Interviewer: The target is an HTH LysR-type domain-containing protein from Pseudomonadota, possibly just one domain of it: MDTKWLEDFVSLAETRSFSRSAQLRHITQSAFSRRIQSLEAWAGTDLINRSSYPTTLTPAGEVLHAKALELLQSLQSIKSEMKDEHDPKSDNHPA

The starting binder is a nanobody, numbered straight along its chain rather than by an antibody scheme: QVQLVESGGGLVQPGRSLRLSCAASGYLLDILTRAWYRQAPGKQRELVASITADGITDYADSVKGRFTISRDNGKNTVYLQMNSLKPEDTAVYYCNVRNYNYWGQGTQVTVSS

Structure prediction before any mutation:
């Protein structure tokens, strides 16, 4: 699972439009749709109700959306902590 | 963690203008809808204006035509231009990420007649 798929999903929940979200994410609509499908494959169920207009979330999609942004914030915080530990001025270590 | 900081509030006379700013830090805010709410003494917090990532705006009827929301994606900052201020606009103004529990500390706007 790629965290970019979660970001795409959050965008889709905001815009309710595949085309608008693809534009915001700076990829083609077909690439965007494929990344959402990859997230659904990982989840083992549909997350998006594609027959509705505007686009809505399935019940499983609502469960994921309730946590998605919080998870992404936590991952970004962890990445920032790891960058702080990788100081470019780190001493060499004799091995 | 998302952090939102409002600024630009103050005391002004009716008919004057103020511009509020909301500086934000946090992940993925550029794809989220940003909003201004206000809370007058003894009243519930109410939506004033919102702006989507691609610039679609919405306004409360009471402020339409007088207030303008905008965003600067490069600075991760949202603005509320408040023109033709009235005493009923007196409130604490909060910025928010729409539909999420991320709030600033608020900035006081007082319009004294």
């Amino acid at each position: 699972m790629d965290t970019k798929w979660l970001e795409d999903f959050v965008s889709l929940a905001e815009t309710r439009s595949f085309s608008r979200s693809a534009q915001l994410r700076h990829i083609t609509q077909s690439a965007f749709s494929r990344r959402i499908q990859s997230l659904e494959a990982w989840a083992g169920t549909d997350l998006i109700n594609r027959s509705s207009y505007p686009t809505t979330l399935t019940p499983a999609g609502e469960v994921l959306h309730a946590k998605a942004l919080e998870l992404l914030q936590s991952l970004q915080s962890i990445k920032s902590e790891m960058k702080d530990e990788h100081d470019p001025k780190s001493d060499n270590h004799p091995a | 963690q998302v952090q939102l900081v409002e600024s630009g509030g103050g005391l002004v006379q009716p008919g004057r203008s103020l511009r509020l700013s909301c500086a934000a830090s946090g992940y993925l805010l550029d794809i989220l809808t940003r909003a201004w709410y206000r809370q007058a003494p003894g009243k519930q917090r109410e939506l004033v204006a919102s702006i989507t990532a691609d610039g679609i705006t919405d306004y409360a009827d009471s402020v339409k035509g007088r207030f303008t929301i905008s965003r600067d994606n490069g600075k991760n900052t949202v603005y509320l231009q408040m023109n033709s201020l009235k005493p009923e606009d007196t409130a604490v103004y909060y910025c928010n990420v729409r539909n999420y529990n991320y709030w600033g500390q608020g900035t006081q706007v007082t319009v004294s007649s």

How does it sit?

Designer: Every structure and outcome here is a prediction from modelled complexes, not a measurement. The binder lies against target helices, mainly through CDR1: Y27, L28, I31 and L32 cover a patch that includes target E7, V10, L69 and L72, while T33 hydrogen-bonds to target E14. CDR2 reaches target R20 and L24, and CDR3 meets target H65 and L69.

Interviewer: Binder T33 bonds to E14 through backbone and side chain, while Y100 in CDR3 bonds to H65 and rests on L69. Does binding survive T33H+Y100W intact?

Designer: No, it is predicted to weaken sharply, with no reliable pose. Both changes replace a hydroxyl-bearing residue with something larger, but I can't divide the blame.

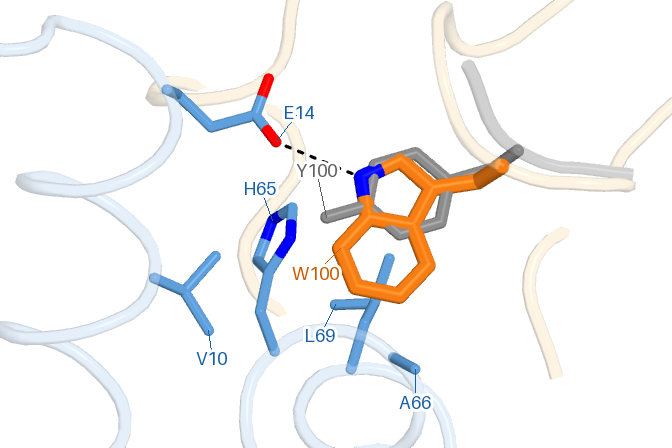
Y100W near target E14, H65 and L69, with the old side chain gray, the new one orange and target residues blue. Here and below, any dashes link polar atoms that lie close in one sampled model; the text follows the consensus of the predictions, so the two can differ.

Interviewer: Binder Y27 hydrogen-bonds to E7 and Q73 and lies against L72 and Q76. D54, in CDR2, forms a salt bridge with R20. How would you rate Y27F+D54T for affinity?

Designer: Negative, most likely. The model settles on no clear placement. Losing the tyrosine's hydroxyl or the aspartate's charge could each contribute.

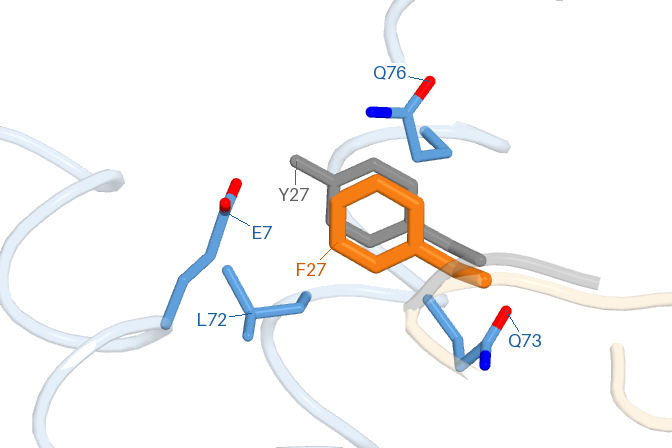
Y27F with target E7, L72, Q73 and Q76.

Interviewer: Take T33N alone, at the binder's link to E14. Is complex formation favoured or disfavoured?

Designer: Disfavoured, in the prediction. Asparagine only grazes E14. Although polar, it apparently cannot reproduce threonine's hydrogen-bond geometry.

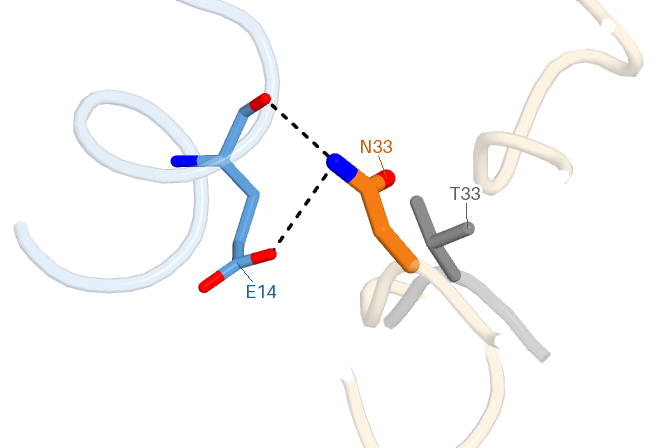
T33N beside target E14.

Interviewer: In CDR1, I31 sits against target V10 and S11. Does binding withstand I31P?

Designer: No, predicted binding falls steeply, and no dependable pose emerges. Proline restricts the backbone and has no amide hydrogen, so it may distort the loop.

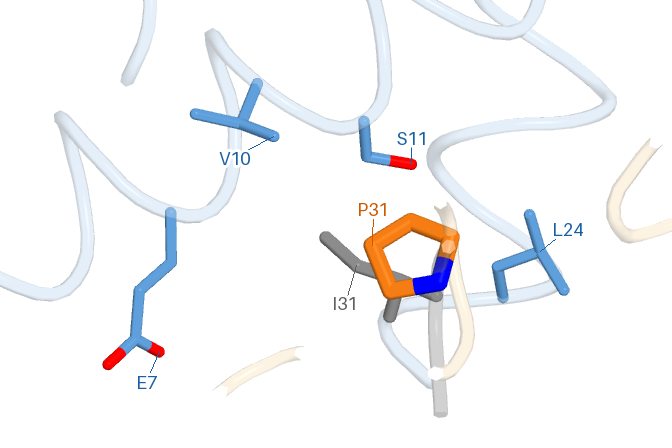
I31P with target E7, V10, S11 and L24.

Interviewer: Besides I31 on V10 and S11, the binder has L32 against E14 and L69. What is your rating for I31E+L32F?

Designer: Strongly negative, most likely, and the placement is uncertain. Glutamate brings charge to a greasy contact near acidic target E7, a plausible cost, though the pair doesn't isolate it.

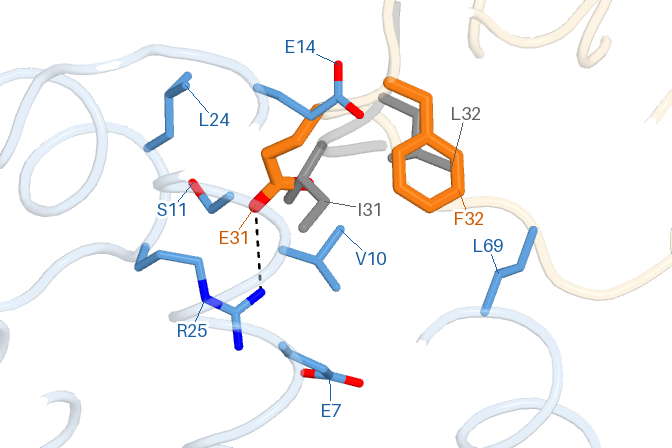
I31E+L32F among target E7, V10, S11, E14 and L69.

Interviewer: I31A+Y102D changes that same isoleucine and a CDR3 tyrosine resting on L69. Does it favour the complex?

Designer: The complex is predicted to be heavily disfavoured, with no trustworthy pose. Alanine offers V10 less surface, and aspartate is a poor partner for a leucine. Either could matter.

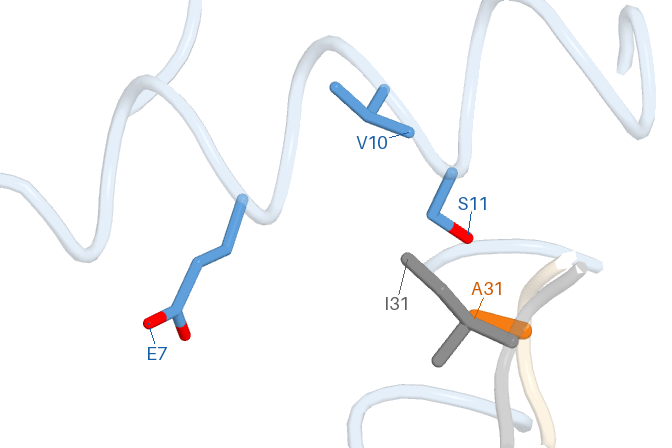
I31A with target E7, V10 and S11.

Interviewer: G26 in CDR1 just brushes target Q73, and Y100 meets H65 and L69. Does binding survive G26N+Y100W?

Designer: No, it weakens greatly in the model, leaving no credible arrangement. Both candidates containing W100 fare badly, which casts suspicion on it, but it never appears alone. Glycine's flexibility may also be missed.

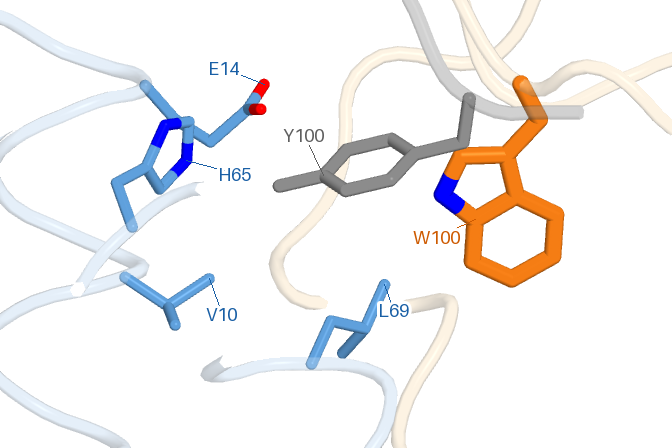
Y100W laid onto the parent's pose, with target V10, E14, H65 and L69.

Interviewer: Rate D54Q, at the binder's salt bridge with R20.

Designer: Negative for affinity, most likely. Glutamine touches target T15 instead, and the bridge is gone. As with the candidate containing T54, this suggests the arginine prefers a negatively charged partner.

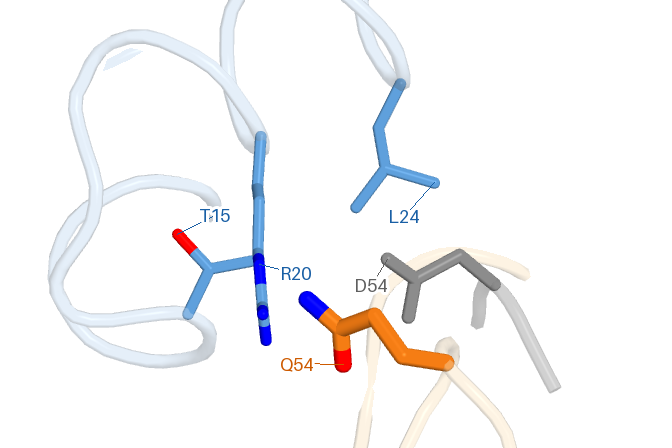
D54Q with target T15, R20 and L24.

Interviewer: L28 in CDR1 contacts target E7, V10 and L69. Is the complex favoured or disfavoured by L28F?

Designer: Favoured, according to the prediction, so this becomes the parent. Phenylalanine keeps E7 and V10, gives up L69, and reaches R25 and L72. The broader ring probably spans this patch more fully.

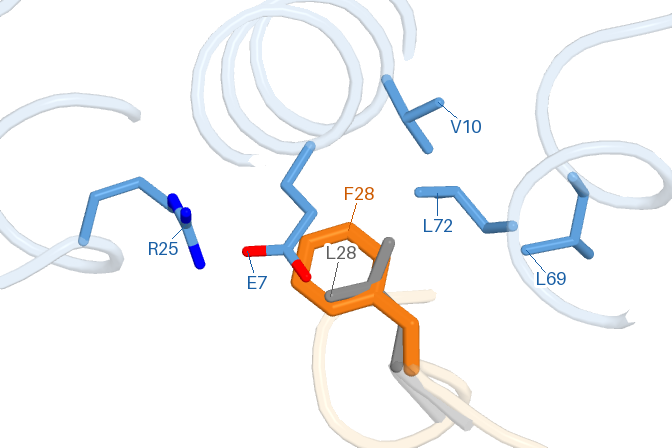
L28F among target E7, V10, R25, L69 and L72.

Interviewer: With F28 on those residues, and I56 in CDR2 scarcely touching R20, does binding hold up under F28Y+I56W?

Designer: No, the predicted loss is large. Y28 hydrogen-bonds to E7 and Q76 but leaves V10 and R25, while binder Y27 loses E7 and L72. W56 hardly meets R20. The new hydroxyl may gain its bonds at its neighbour's expense, though neither change is isolated.

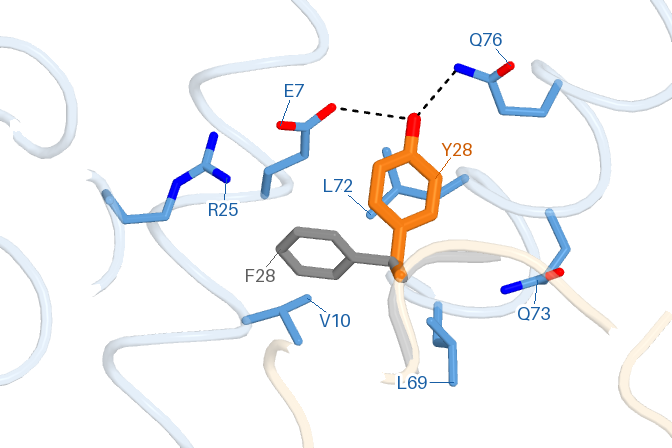
F28Y with target E7, V10, R25, L72 and Q76.

Interviewer: The parent still has F28 on E7, V10, R25 and L72, and L32 on E14 and L69. Is F28D+L32F positive, negative or null for affinity?

Designer: Positive, most likely, and both changes carry forward. D28 makes no lasting contact, while F32 lies on V10 and L69. Binder Y27 gains L69 and loses its backbone bond to Q73, but framework V2 and G26 gain backbone bonds to Q73 and Q76. The loop seems to resettle, with F32 covering V10 in place of F28.

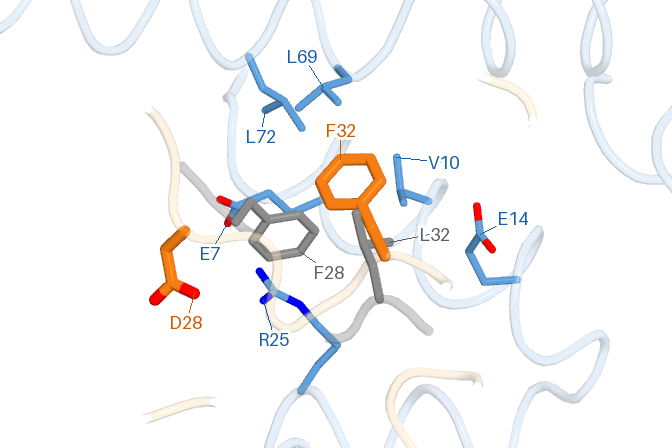
F28D+L32F among target E7, V10, E14, R25, L69 and L72.

Interviewer: In this parent, I31 touches E7 and V10. Does I31W favour or disfavour the complex?

Designer: It strongly disfavours the modelled complex. Tryptophan lands on L24 and R25 instead, and binder Y102 loses a hydrogen bond to Q73. The ring may be too bulky to sit beside E7.

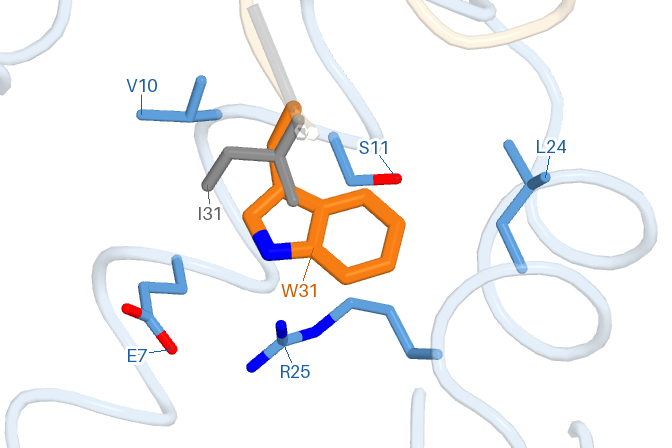
I31W with target E7, V10, S11, L24 and R25.

Interviewer: Binder Y27 now bonds to E7 and lies across L69, L72, Q73 and Q76. Does binding survive Y27S?

Designer: No, it is expected to weaken severely. Serine retains only Q73, and the bonds from binder G26 and Y102 disappear, although Y100 gains one to H65. A hydroxyl apparently cannot stand in for the ring's broad coverage.

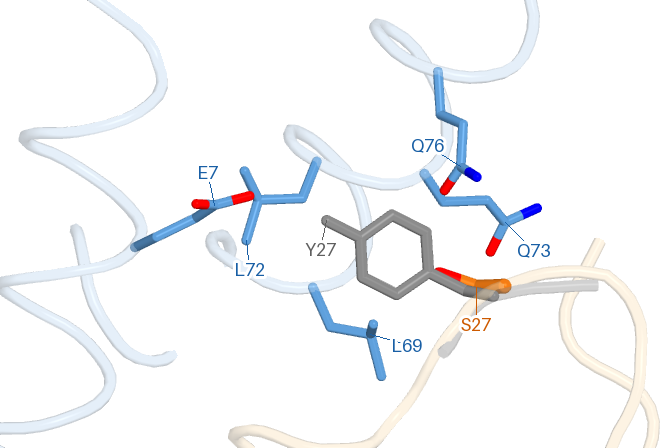
Y27S with target E7, L69, L72, Q73 and Q76.

Interviewer: L29, also in CDR1, rests on target L69. How do you rate L29K?

Designer: Negative for affinity, most likely. Lysine moves to E7 without forming a salt bridge, and binder V2, G26 and Y102 lose their bonds to Q73 and Q76. The leucine probably helps seat the loop against that helix.

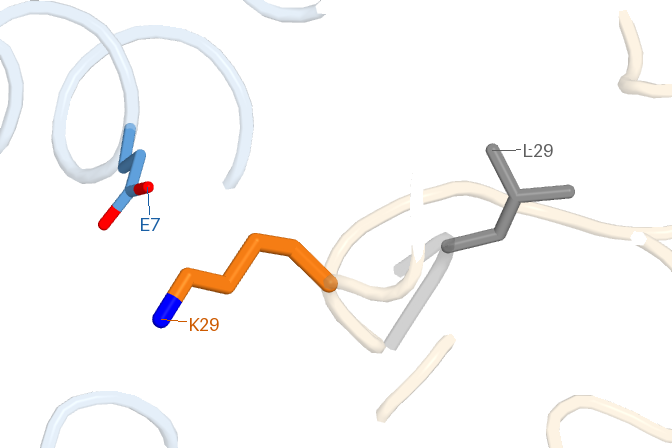
L29K near target E7, with the parent laid onto the candidate's pose.

Interviewer: F32 covers V10 and L69. Is the complex favoured by the reversion F32L?

Designer: It is predicted to be strongly disfavoured. Leucine returns to E14 and L69, leaving V10, while binder G26 loses Q76 and Y100 loses A66. This isolates the phenylalanine's value, at least with D28 present, and bridging V10 and L69 is the likely reason.

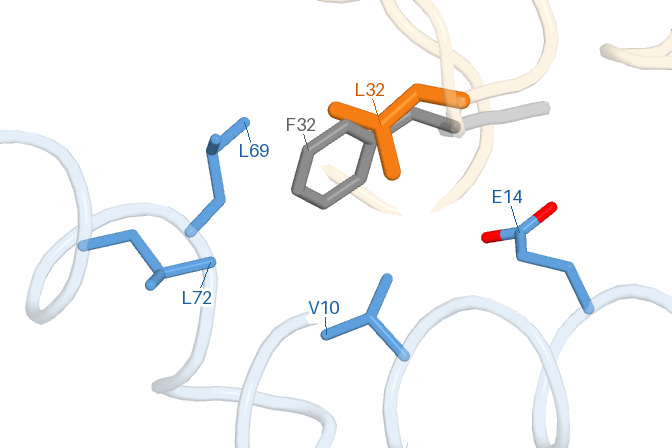
F32L with target V10, E14, L69 and L72.

Interviewer: D30E+F32L pairs that reversion with a change at a CDR1 aspartate that has no stable target contact. Does binding stay intact?

Designer: No, again the computed drop is large. E30 finds no steady partner, and L32 sits on E14 and L69 as before. The reversion alone could account for this.

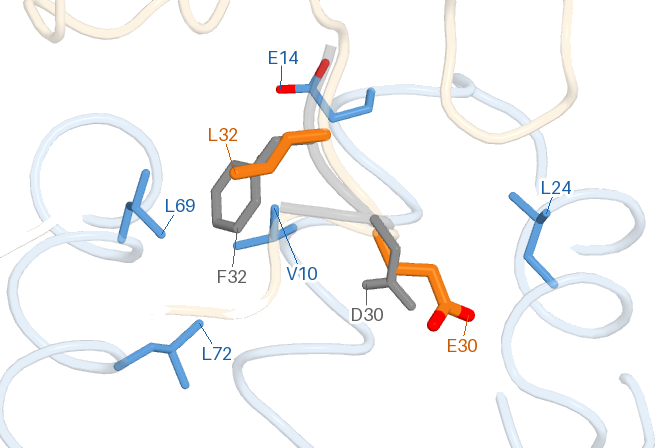
D30E+F32L with target V10, E14, L24, L69 and L72.

Interviewer: Y27 spans E7 and the helix from L69 to Q76, while Y102 touches L69 and bonds to Q73. Your rating for Y27V+Y102L?

Designer: Negative for affinity, most likely. V27 keeps only L72, and L102 only L69. Binder V2 and G26 lose their backbone bonds, and L29 leaves L69. The smaller side chains seem to cover too little, though their shares can't be separated.

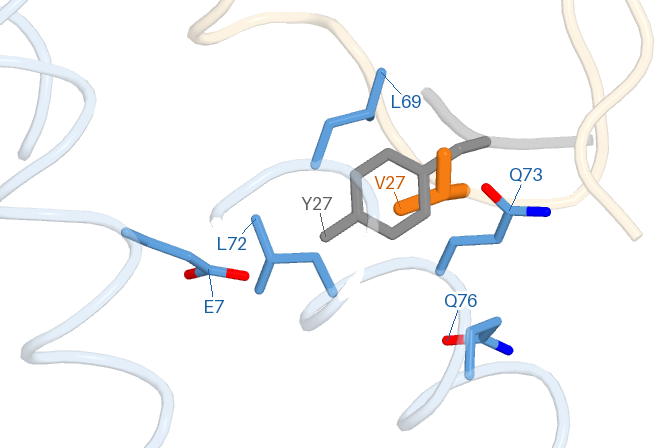
Y27V with target E7, L69, L72, Q73 and Q76.

Interviewer: I31 rests on E7 and V10, and I56 has no consistent contact. Is complex formation favoured or disfavoured by I31L+I56W?

Designer: Favoured, by prediction, and both changes are kept. L31 holds on to E7 while reaching L24 and R25, and W56 lies against R20. Binder Y100 gains a bond to H65, while Y27 loses its bond to E7. Leucine may fit where tryptophan at 31 is too large, and an indole suits arginine's flat guanidinium group, but neither change earns the credit alone.

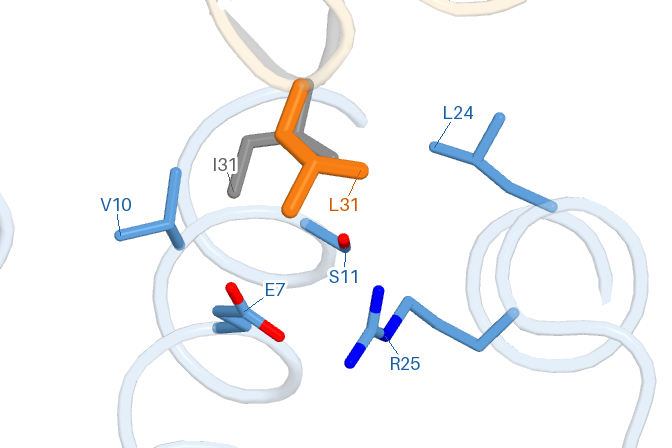
I31L with target E7, V10, S11, L24 and R25.

Interviewer: Which design comes out best overall?

Designer: That one, which differs from the start by L28D+I31L+L32F+I56W. It has a confidently modelled interface and is predicted to bind far better than the starting design. Its sequence is: QVQLVESGGGLVQPGRSLRLSCAASGYDLDLFTRAWYRQAPGKQRELVASITADGWTDYADSVKGRFTISRDNGKNTVYLQMNSLKPEDTAVYYCNVRNYNYWGQGTQVTVSS

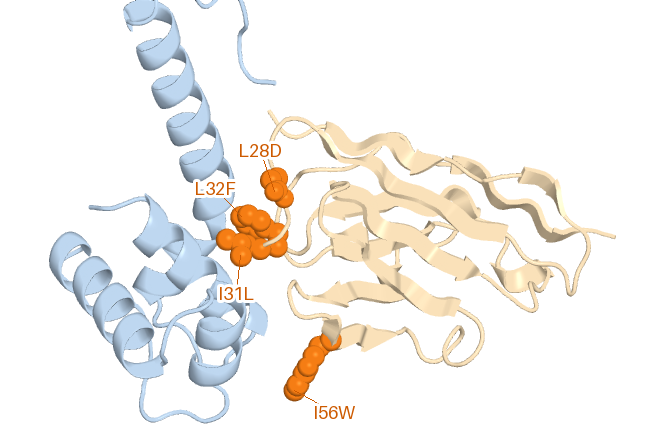
The whole final complex, with the target pale blue, the binder pale orange and side chains that differ from the start as orange spheres.

Interviewer: So what does this target want from a binder?

Designer: The predictions favour nonpolar cover over target V10, L69 and L72. On the binder, that means tyrosine at 27, probably valued largely for its ring, leucine at 29, and phenylalanine at 32. With F32 present, position 28 need not touch the target. Position 31 suits a medium aliphatic side chain, with leucine accompanied by W56 in the best design.

Around that core, they favour binder T33 bonding to target E14 and D54 pairing with target R20. Binder Y100 and Y102 stay against target H65, L69 and Q73, though neither is changed alone, and the backbone at V2 and G26 bonds to target Q73 and Q76.

They argue against shrinking 27, returning 32 to leucine alongside D28, putting lysine at 29, placing proline or tryptophan at 31, or giving up the threonine at 33 or the charge at 54.